# Editing a minibinder for a LexA DNA-binding domain protein

The target is a LexA repressor DNA-binding domain-containing protein from Hyphomicrobiales.

Target sequence: MSQKSGTARPTGSHRFTQKQGQYLAFIHVYAHMFHQPPAEADMQRHFRVSPPSVHQMVLGLERDGLISRLPGVARSIAILVPPDELPILEWLNIDPS

Starting binder: QSLEEFLRNEPGLMTGLIFLLEFLDEMEAAGPPTSPEAKEDAKNIKEFAKAVFEEFEKRPEVLKKTPKSYQEKYKYYKEKYKDNQ

Co-folded model of the target and the binder:
């Protein structure tokens, strides 16, 4: 009987998944370049994912307290995570060939 | 936080390079901008590129830490935009 097997998750320094972190880093650097948050379409294009997938990610980020946004208002995302806790964007397409 | 402060941090500069190269590739493939939104995006991308190029000129050793494919794209675009000046 695998009761407790020590799967208790540490609380503390890991506030988001690796994938969530990539979205947060993208949102942050986008705002530096364009002086406004990205629209969901900008994230669809960058991450090469479907509109429903982006929308579910945005809802998850909001639910987890990582961003705020105004429902129905484009480009209203604000990051709630301090910038020094954000990961570097991964070089997912590092090989140009 | 200002764009210059963001790029002075090595993680910020590296993320900025990745981001810039993807947008420069996209802008080159799309051709001249035709809508007001595309024209504003092109302006912001070019301003960001200028800042990134200036930071790597101050600290060329940081560019050498990037993969060769990034260094090649950087050189291509830096030369291309040098002619636009």
């Amino acid at each position: 009987m695998s009761q407790k097997s020590g799967t208790a998750r540490p609380t503390g320094s890991h506030r988001f998944t690796q994938k969530q972190g990539q979205y947060l880093a993208f949102i942050h650097v986008y705002a530096h370049m364009f002086h406004q948050p990205p629209a969901e379409a900008d994230m669809q294009r960058h991450f090469r994912v479907s509109p429903p997938s982006v929308h579910q990610m945005v809802l998850g980020l909001e639910r987890d307290g990582l961003i705020s946004r105004l429902p129905g208002v484009a480009r209203s995302i604000a990051i709630l995570v301090p910038p020094d806790e954000l990961p570097i964007l991964e070089w997912l397409n590092i090989d140009p060939s | 936080q200002s764009l210059e402060e963001f790029l002075r941090n090595e993680p910020g500069l590296m993320t900025g390079l990745i981001f810039l190269l993807e947008f420069l590739d996209e802008m080159e493939a799309a051709g001249p901008p035709t809508s007001p939104e595309a024209k504003e995006d092109a302006k912001n991308i070019k301003e960001f590129a200028k800042a990134v190029f200036e930071e790597f000129e101050k600290r060329p050793e940081v560019l050498k830490k990037t993969p060769k494919s990034y260094q090649e794209k950087y050189k291509y675009y830096k030369e291309k935009y040098k002619d636009n000046q």

Nothing here is measured in an experiment: the structures and binding effects are all computational predictions.

## F23L

The first mutant puts F23L into helix 2 of the starting binder, our initial template, and is expected to hurt binding badly. F23 rests against the target's M33 and F34, whereas the leucine version has no reliable bound arrangement. Leucine is also hydrophobic, so greasiness alone seems insufficient in these surroundings. The template keeps F23.

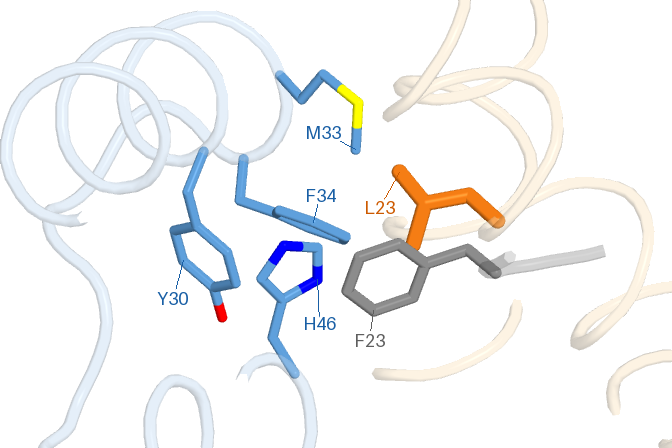
Binder edit F23L, with the old side chain in gray, the new one in orange, and target residues Y30, M33, F34 and H46 in blue. In every panel, a dashed line is a polar contact in that particular model; some don't hold up in repeat predictions, and the text doesn't count them.

## D41R

D41R, in helix 3, is predicted to be advantageous. Both side chains lie against the target's F34, but arginine's longer, positively charged one may suit an aromatic ring better than a carboxylate does.

The binder also shifts, so the benefit need not be local. Its F6 reaches target P83, its M14 reaches target L92, and its T15 trades packing and a hydrogen bond at target L89 for contact with I88. This mutant becomes the template.

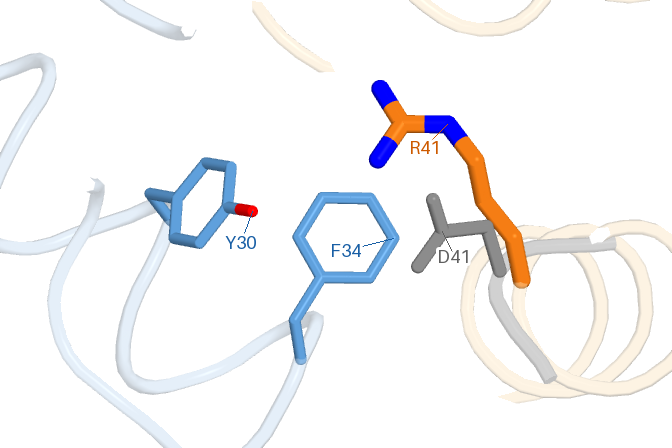
Binder edit D41R beside target residues Y30 and F34.

## F6M

In helix 1, F6M is predicted to be severely damaging. The template's ring touches target H28, V29, H32 and P83. With methionine, the binder cannot be placed with confidence, which leaves the cause unclear and does not establish that a ring is required. F6 stays.

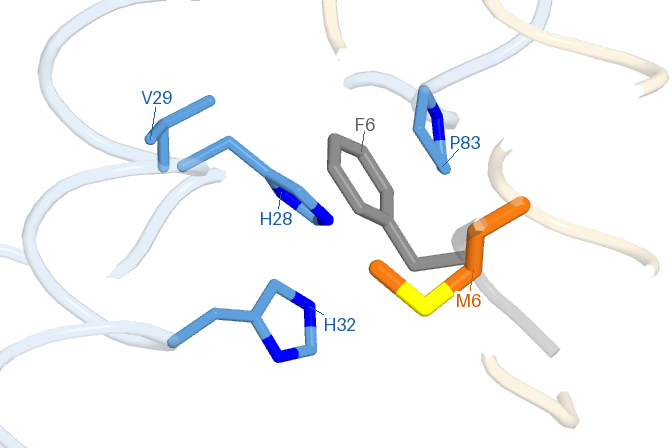
The F6M mutant laid onto the template's pose, with target residues H28, V29, H32 and P83.

## Q1Y, G16L and E22Y

Together, Q1Y, G16L and E22Y are expected to hurt a great deal. Binder positions 1 and 16 previously only graze the target. Now Y1 meets target P82 and P83 and makes a backbone hydrogen bond to H32, while L16 settles against target V29.

At binder position 22, however, tyrosine stays against target H46 without glutamate's hydrogen bond, and the binder's F6 and F48 both leave target H32. These losses may outweigh the gains, though no single edit can be blamed. None is kept.

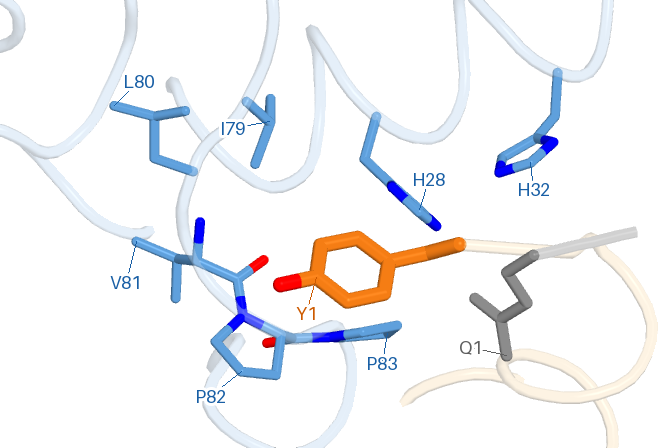
Binder edit Q1Y with target residues H28, H32 and I79 through P83.

## I45K

A large penalty is predicted for I45K, making it a damaging edit to helix 3. Isoleucine covers both M33 and F34 of the target, while lysine keeps only F34. The binder moves, gaining some contacts but pulling its L3 off target H32 and its F6 off target H28 and P83. A charge probably sits poorly this close to the hydrophobic pair. The template retains I45.

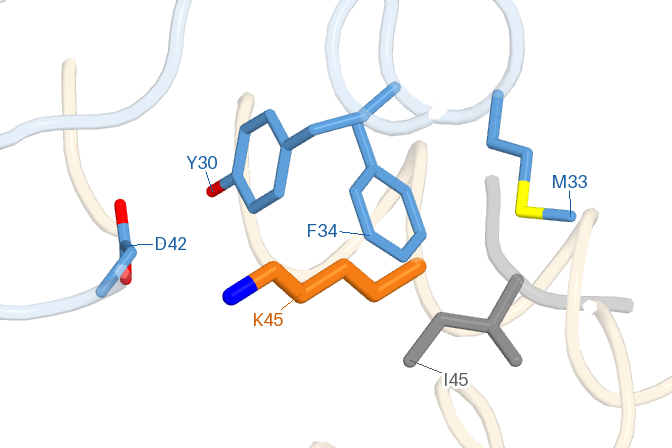
Binder edit I45K among target residues Y30, M33, F34 and D42.

## L20A

Trimming a helix 2 side chain with L20A is expected to hurt considerably. L20 only brushes target M33, yet the alanine mutant has no dependable docked structure. Direct contacts do not explain so large an effect; perhaps leucine supports the binder's own fold. The edit is dropped.

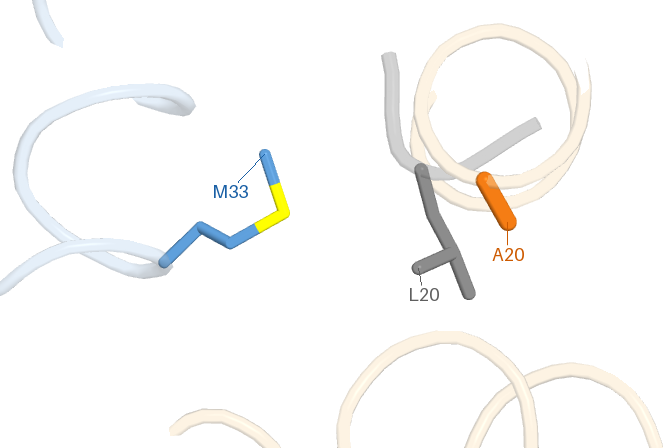
Binder edit L20A near target residue M33.

## F48M

F48M is predicted to be highly damaging. From helix 3, F48 spans target V29, H32 and M33, and no trustworthy pose emerges with methionine in its place. A broad, rigid ring plausibly fills this patch in a way that a flexible chain cannot. F48 remains.

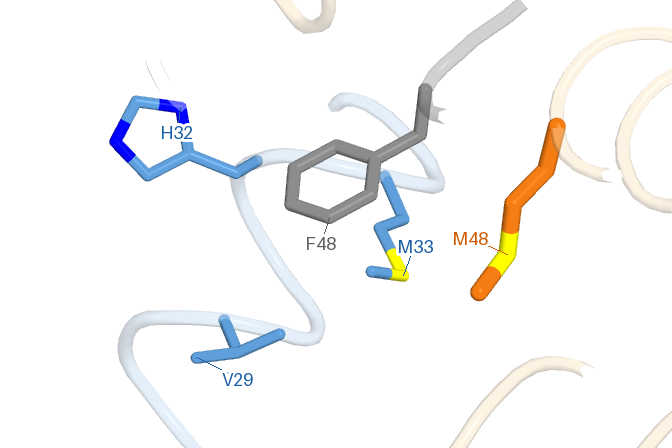
Binder edit F48M with target residues V29, H32 and M33.

## T66F

The loop edit T66F is expected to help. Neither residue makes steady contact with the target here, so the effect appears indirect. The binder repositions, forming hydrogen bonds from its Q1 to target H28 and from its T15 to the backbone of target L89. Its P11 meets target I88, while its F6 leaves target P83 and its M14 leaves target L92. The contacts do not reveal why the edit causes this movement. The template now carries D41R and T66F.

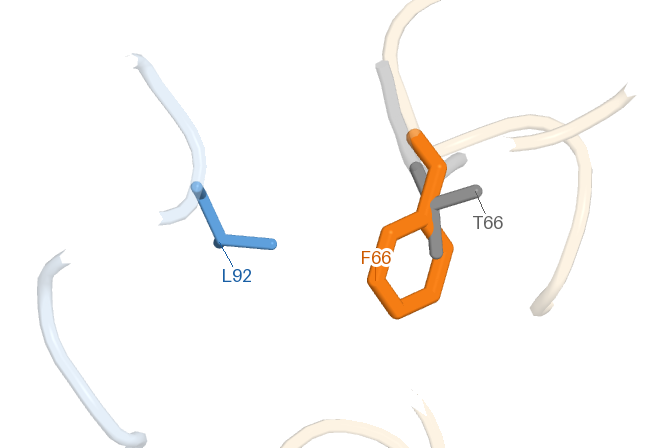
Binder edit T66F shown with target residue L92.

## N9H, F19Y and I45F

Combining N9H, F19Y and I45F is predicted to be very damaging. Binder position 9 has little contact either way. F19, by contrast, nestles among target F26, V29, Y30, M33, F34 and L89. Tyrosine loses Y30, F34 and L89 and picks up H46, possibly because its hydroxyl is awkward in so hydrophobic a site.

The binder's F45 still covers target M33 and F34 and adds a hydrogen bond between its backbone and that of M33, but binder T15 loses its bond to target L89. The edits' effects cannot be separated, and all are discarded.

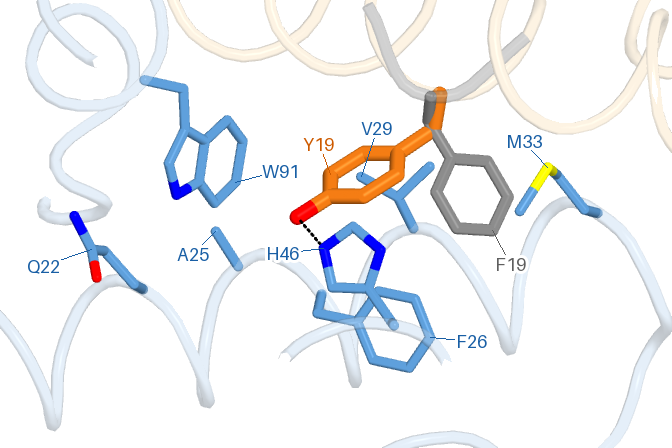
Binder edit F19Y with target residues including F26, V29, M33 and H46.

## F23Q

On its own, F23Q is expected to hurt sharply. The template's ring lies on target M33 and F34, and the glutamine mutant yields no convincing complex. As with leucine, the binder around this position may not accommodate the loss of the ring. The template is unchanged.

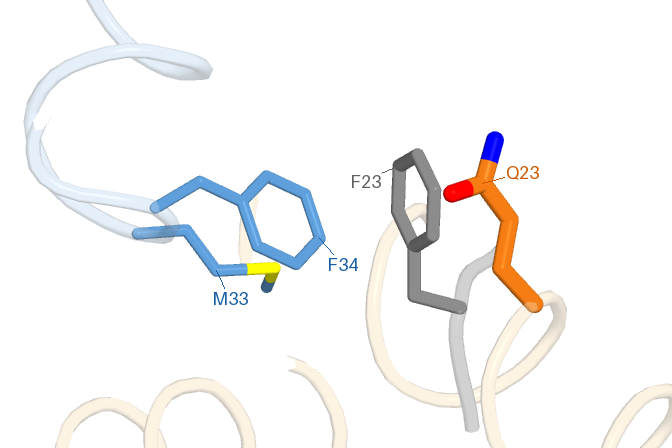
The F23Q mutant superimposed on the template's pose, beside target residues M33 and F34.

## L21I, F23Q and F66T

This mutant joins F23Q with L21I and the reversion F66T, and the set is predicted to be advantageous. Q23 now lies against target M33 and F34, as phenylalanine did. I21 just grazes target I94, and T66 meets target W91, where neither L21 nor F66 had a steady partner. The binder's L20 also gains target M33 and its E22 gains target L92, although its F19 leaves target L89.

The predicted cost of F23Q thus depends on its context. L21I, F66T or both may adjust how helix 2 sits, but neither is tested alone. All three edits enter the template.

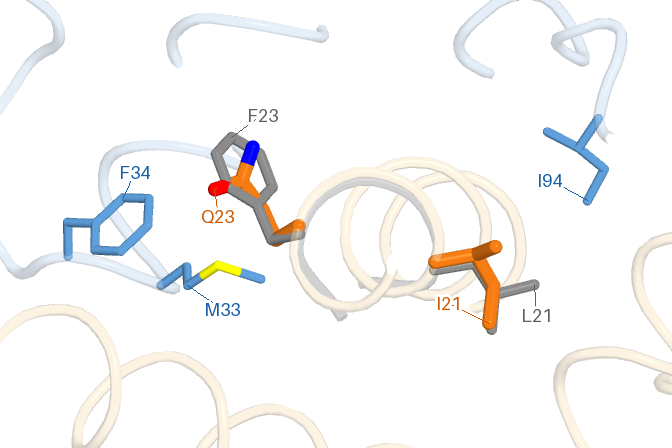
Binder edits F23Q and L21I with target residues M33, F34 and I94.

## F6R, E22Y and I45V

F6R, E22Y and I45V together are expected to hurt substantially. R6 only skims target H32, giving up the ring's packing on H28, V29 and H32. Y22 again lacks the hydrogen bond to target H46 and also loses L92, while V45 preserves contact with target M33 and F34. Both mutants containing E22Y fare poorly, which suggests that glutamate's bond matters, but both carry other edits too. The template stands.

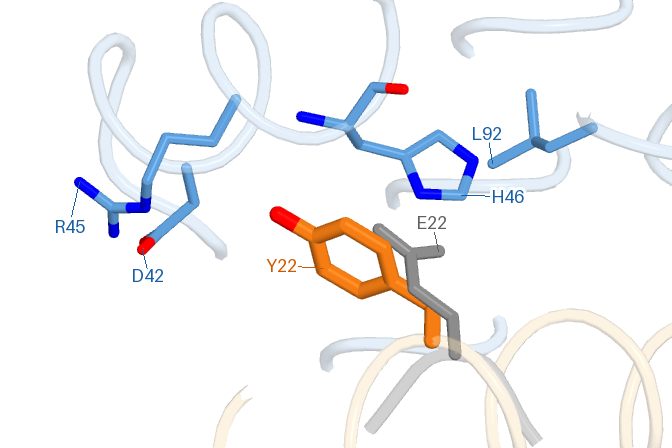
Binder edit E22Y among target residues D42, R45, H46 and L92.

## Y70N

In helix 5, Y70N is predicted to be strongly damaging. Tyrosine lies against target W91 and I94 and hydrogen bonds to the backbone of L92. The shorter asparagine keeps only W91. The binder shifts as well, losing its hydrogen bonds to target H28 and H46. A small polar residue probably offers this loop too little hydrophobic surface. Y70 is retained.

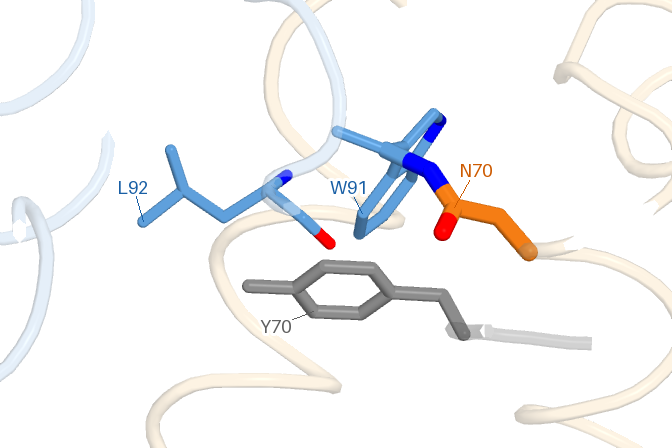
Binder edit Y70N, with the old binder laid onto the new pose, near target residues W91 and L92.

## F6S

F6S is predicted to be tolerated, with essentially no change. Serine still touches target H32 but gives up H28 and V29, and the binder's Q1 loses its hydrogen bond to target H28. The ring therefore seems dispensable in this template. The contacts do not explain why methionine fared so much worse, although that edit was made on an earlier template. With no clear gain, F6 stays.

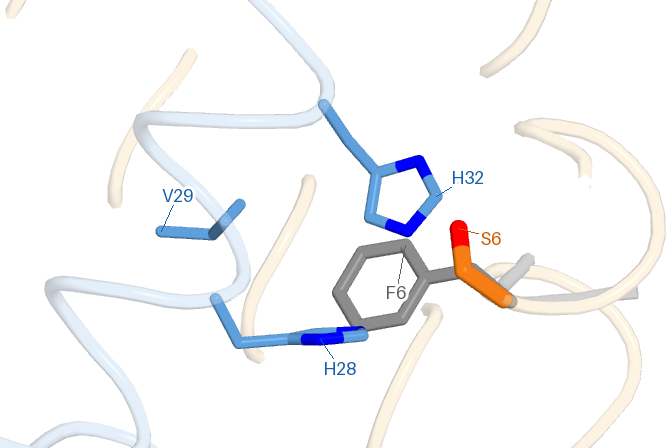
Binder edit F6S beside target residues H28, V29 and H32.

## R41V, S69Y and Y70M

The mutant with R41V, S69Y and Y70M is expected neither to help nor to hurt appreciably. V41 keeps contact with target F34 and removes a positive charge near target R45. Y69 meets target W91, I94 and D95, where serine touched I94 and P96. M70 holds on to target W91 but loses I94 and the bond to the L92 backbone, and the binder's M14 and T66 both leave W91. Gains and losses may cancel, with the new tyrosine partly standing in for the old one. These edits are not carried forward.

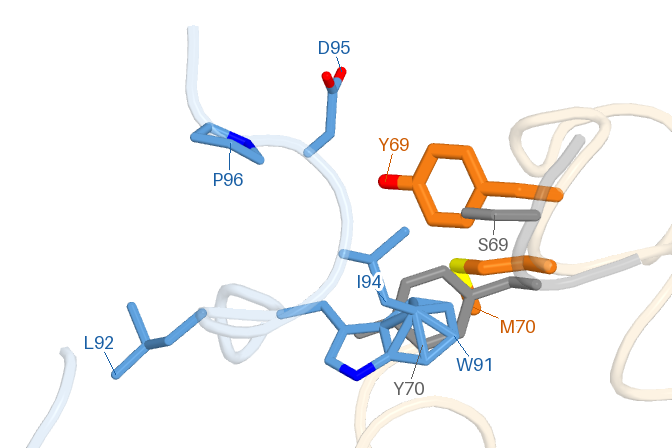
Binder edits Y70M and S69Y with target residues W91, L92, I94, D95 and P96.

## P11I, N44S and K73S

As a group, P11I, N44S and K73S are predicted to be heavily damaging. I11 keeps target I88 and adds P87, S44 still touches target F34, and S73 loses lysine's contact with target I94. Such modest changes do not account well for the outcome. Replacing proline near the start of helix 2 could alter the binder's shape, but no edit is isolated. The template keeps its residues.

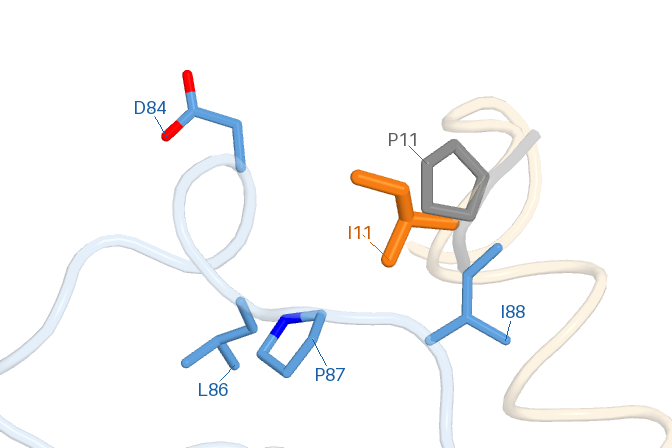
Binder edit P11I near target residues D84, L86, P87 and I88.

## The resulting design: L21I, F23Q and D41R

The best design overall carries L21I, F23Q and D41R, with position 66 back at threonine. It is predicted to bind far better than the starting binder, and its interface is modelled with confidence.

Final binder: QSLEEFLRNEPGLMTGLIFLIEQLDEMEAAGPPTSPEAKERAKNIKEFAKAVFEEFEKRPEVLKKTPKSYQEKYKYYKEKYKDNQ

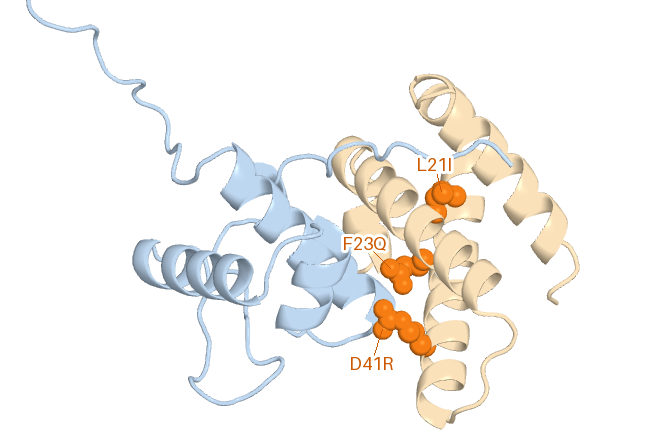
The whole final complex, with the target in pale blue, the binder in pale orange, and the side chains changed by L21I, F23Q and D41R as orange spheres.

## What this target wants

The predictions favor hydrophobic cover for the target's helical patch around V29, M33 and F34. The binder supplies it with rings at F19 and F48 and aliphatic side chains at L20 and I45. At the edge of that patch, arginine is preferred to aspartate at binder position 41, and valine is tolerated in combination. Position 23 favors phenylalanine over leucine or glutamine as single edits, with glutamine doing well only alongside I21 and T66.

The target's loop from I88 to P96 forms a second surface, met by the binder's P11, M14, T15, I18, T66, P67, S69, Y70 and K73. A large side chain with hydrophobic surface is favored at position 70, against target W91. The best design also has hydrogen bonds from its E22 to target H46 and from its T15 to the backbone of target L89.

The predictions argue against lysine at binder position 45, alanine at 20, asparagine at 70 and methionine at 6 or 48, although position 6 tolerates serine. E22Y, F19Y and P11I call for more tentative caution, since they appear only alongside other edits. Added contacts alone do not ensure better predicted binding, so each edit is best judged in the template that will carry it.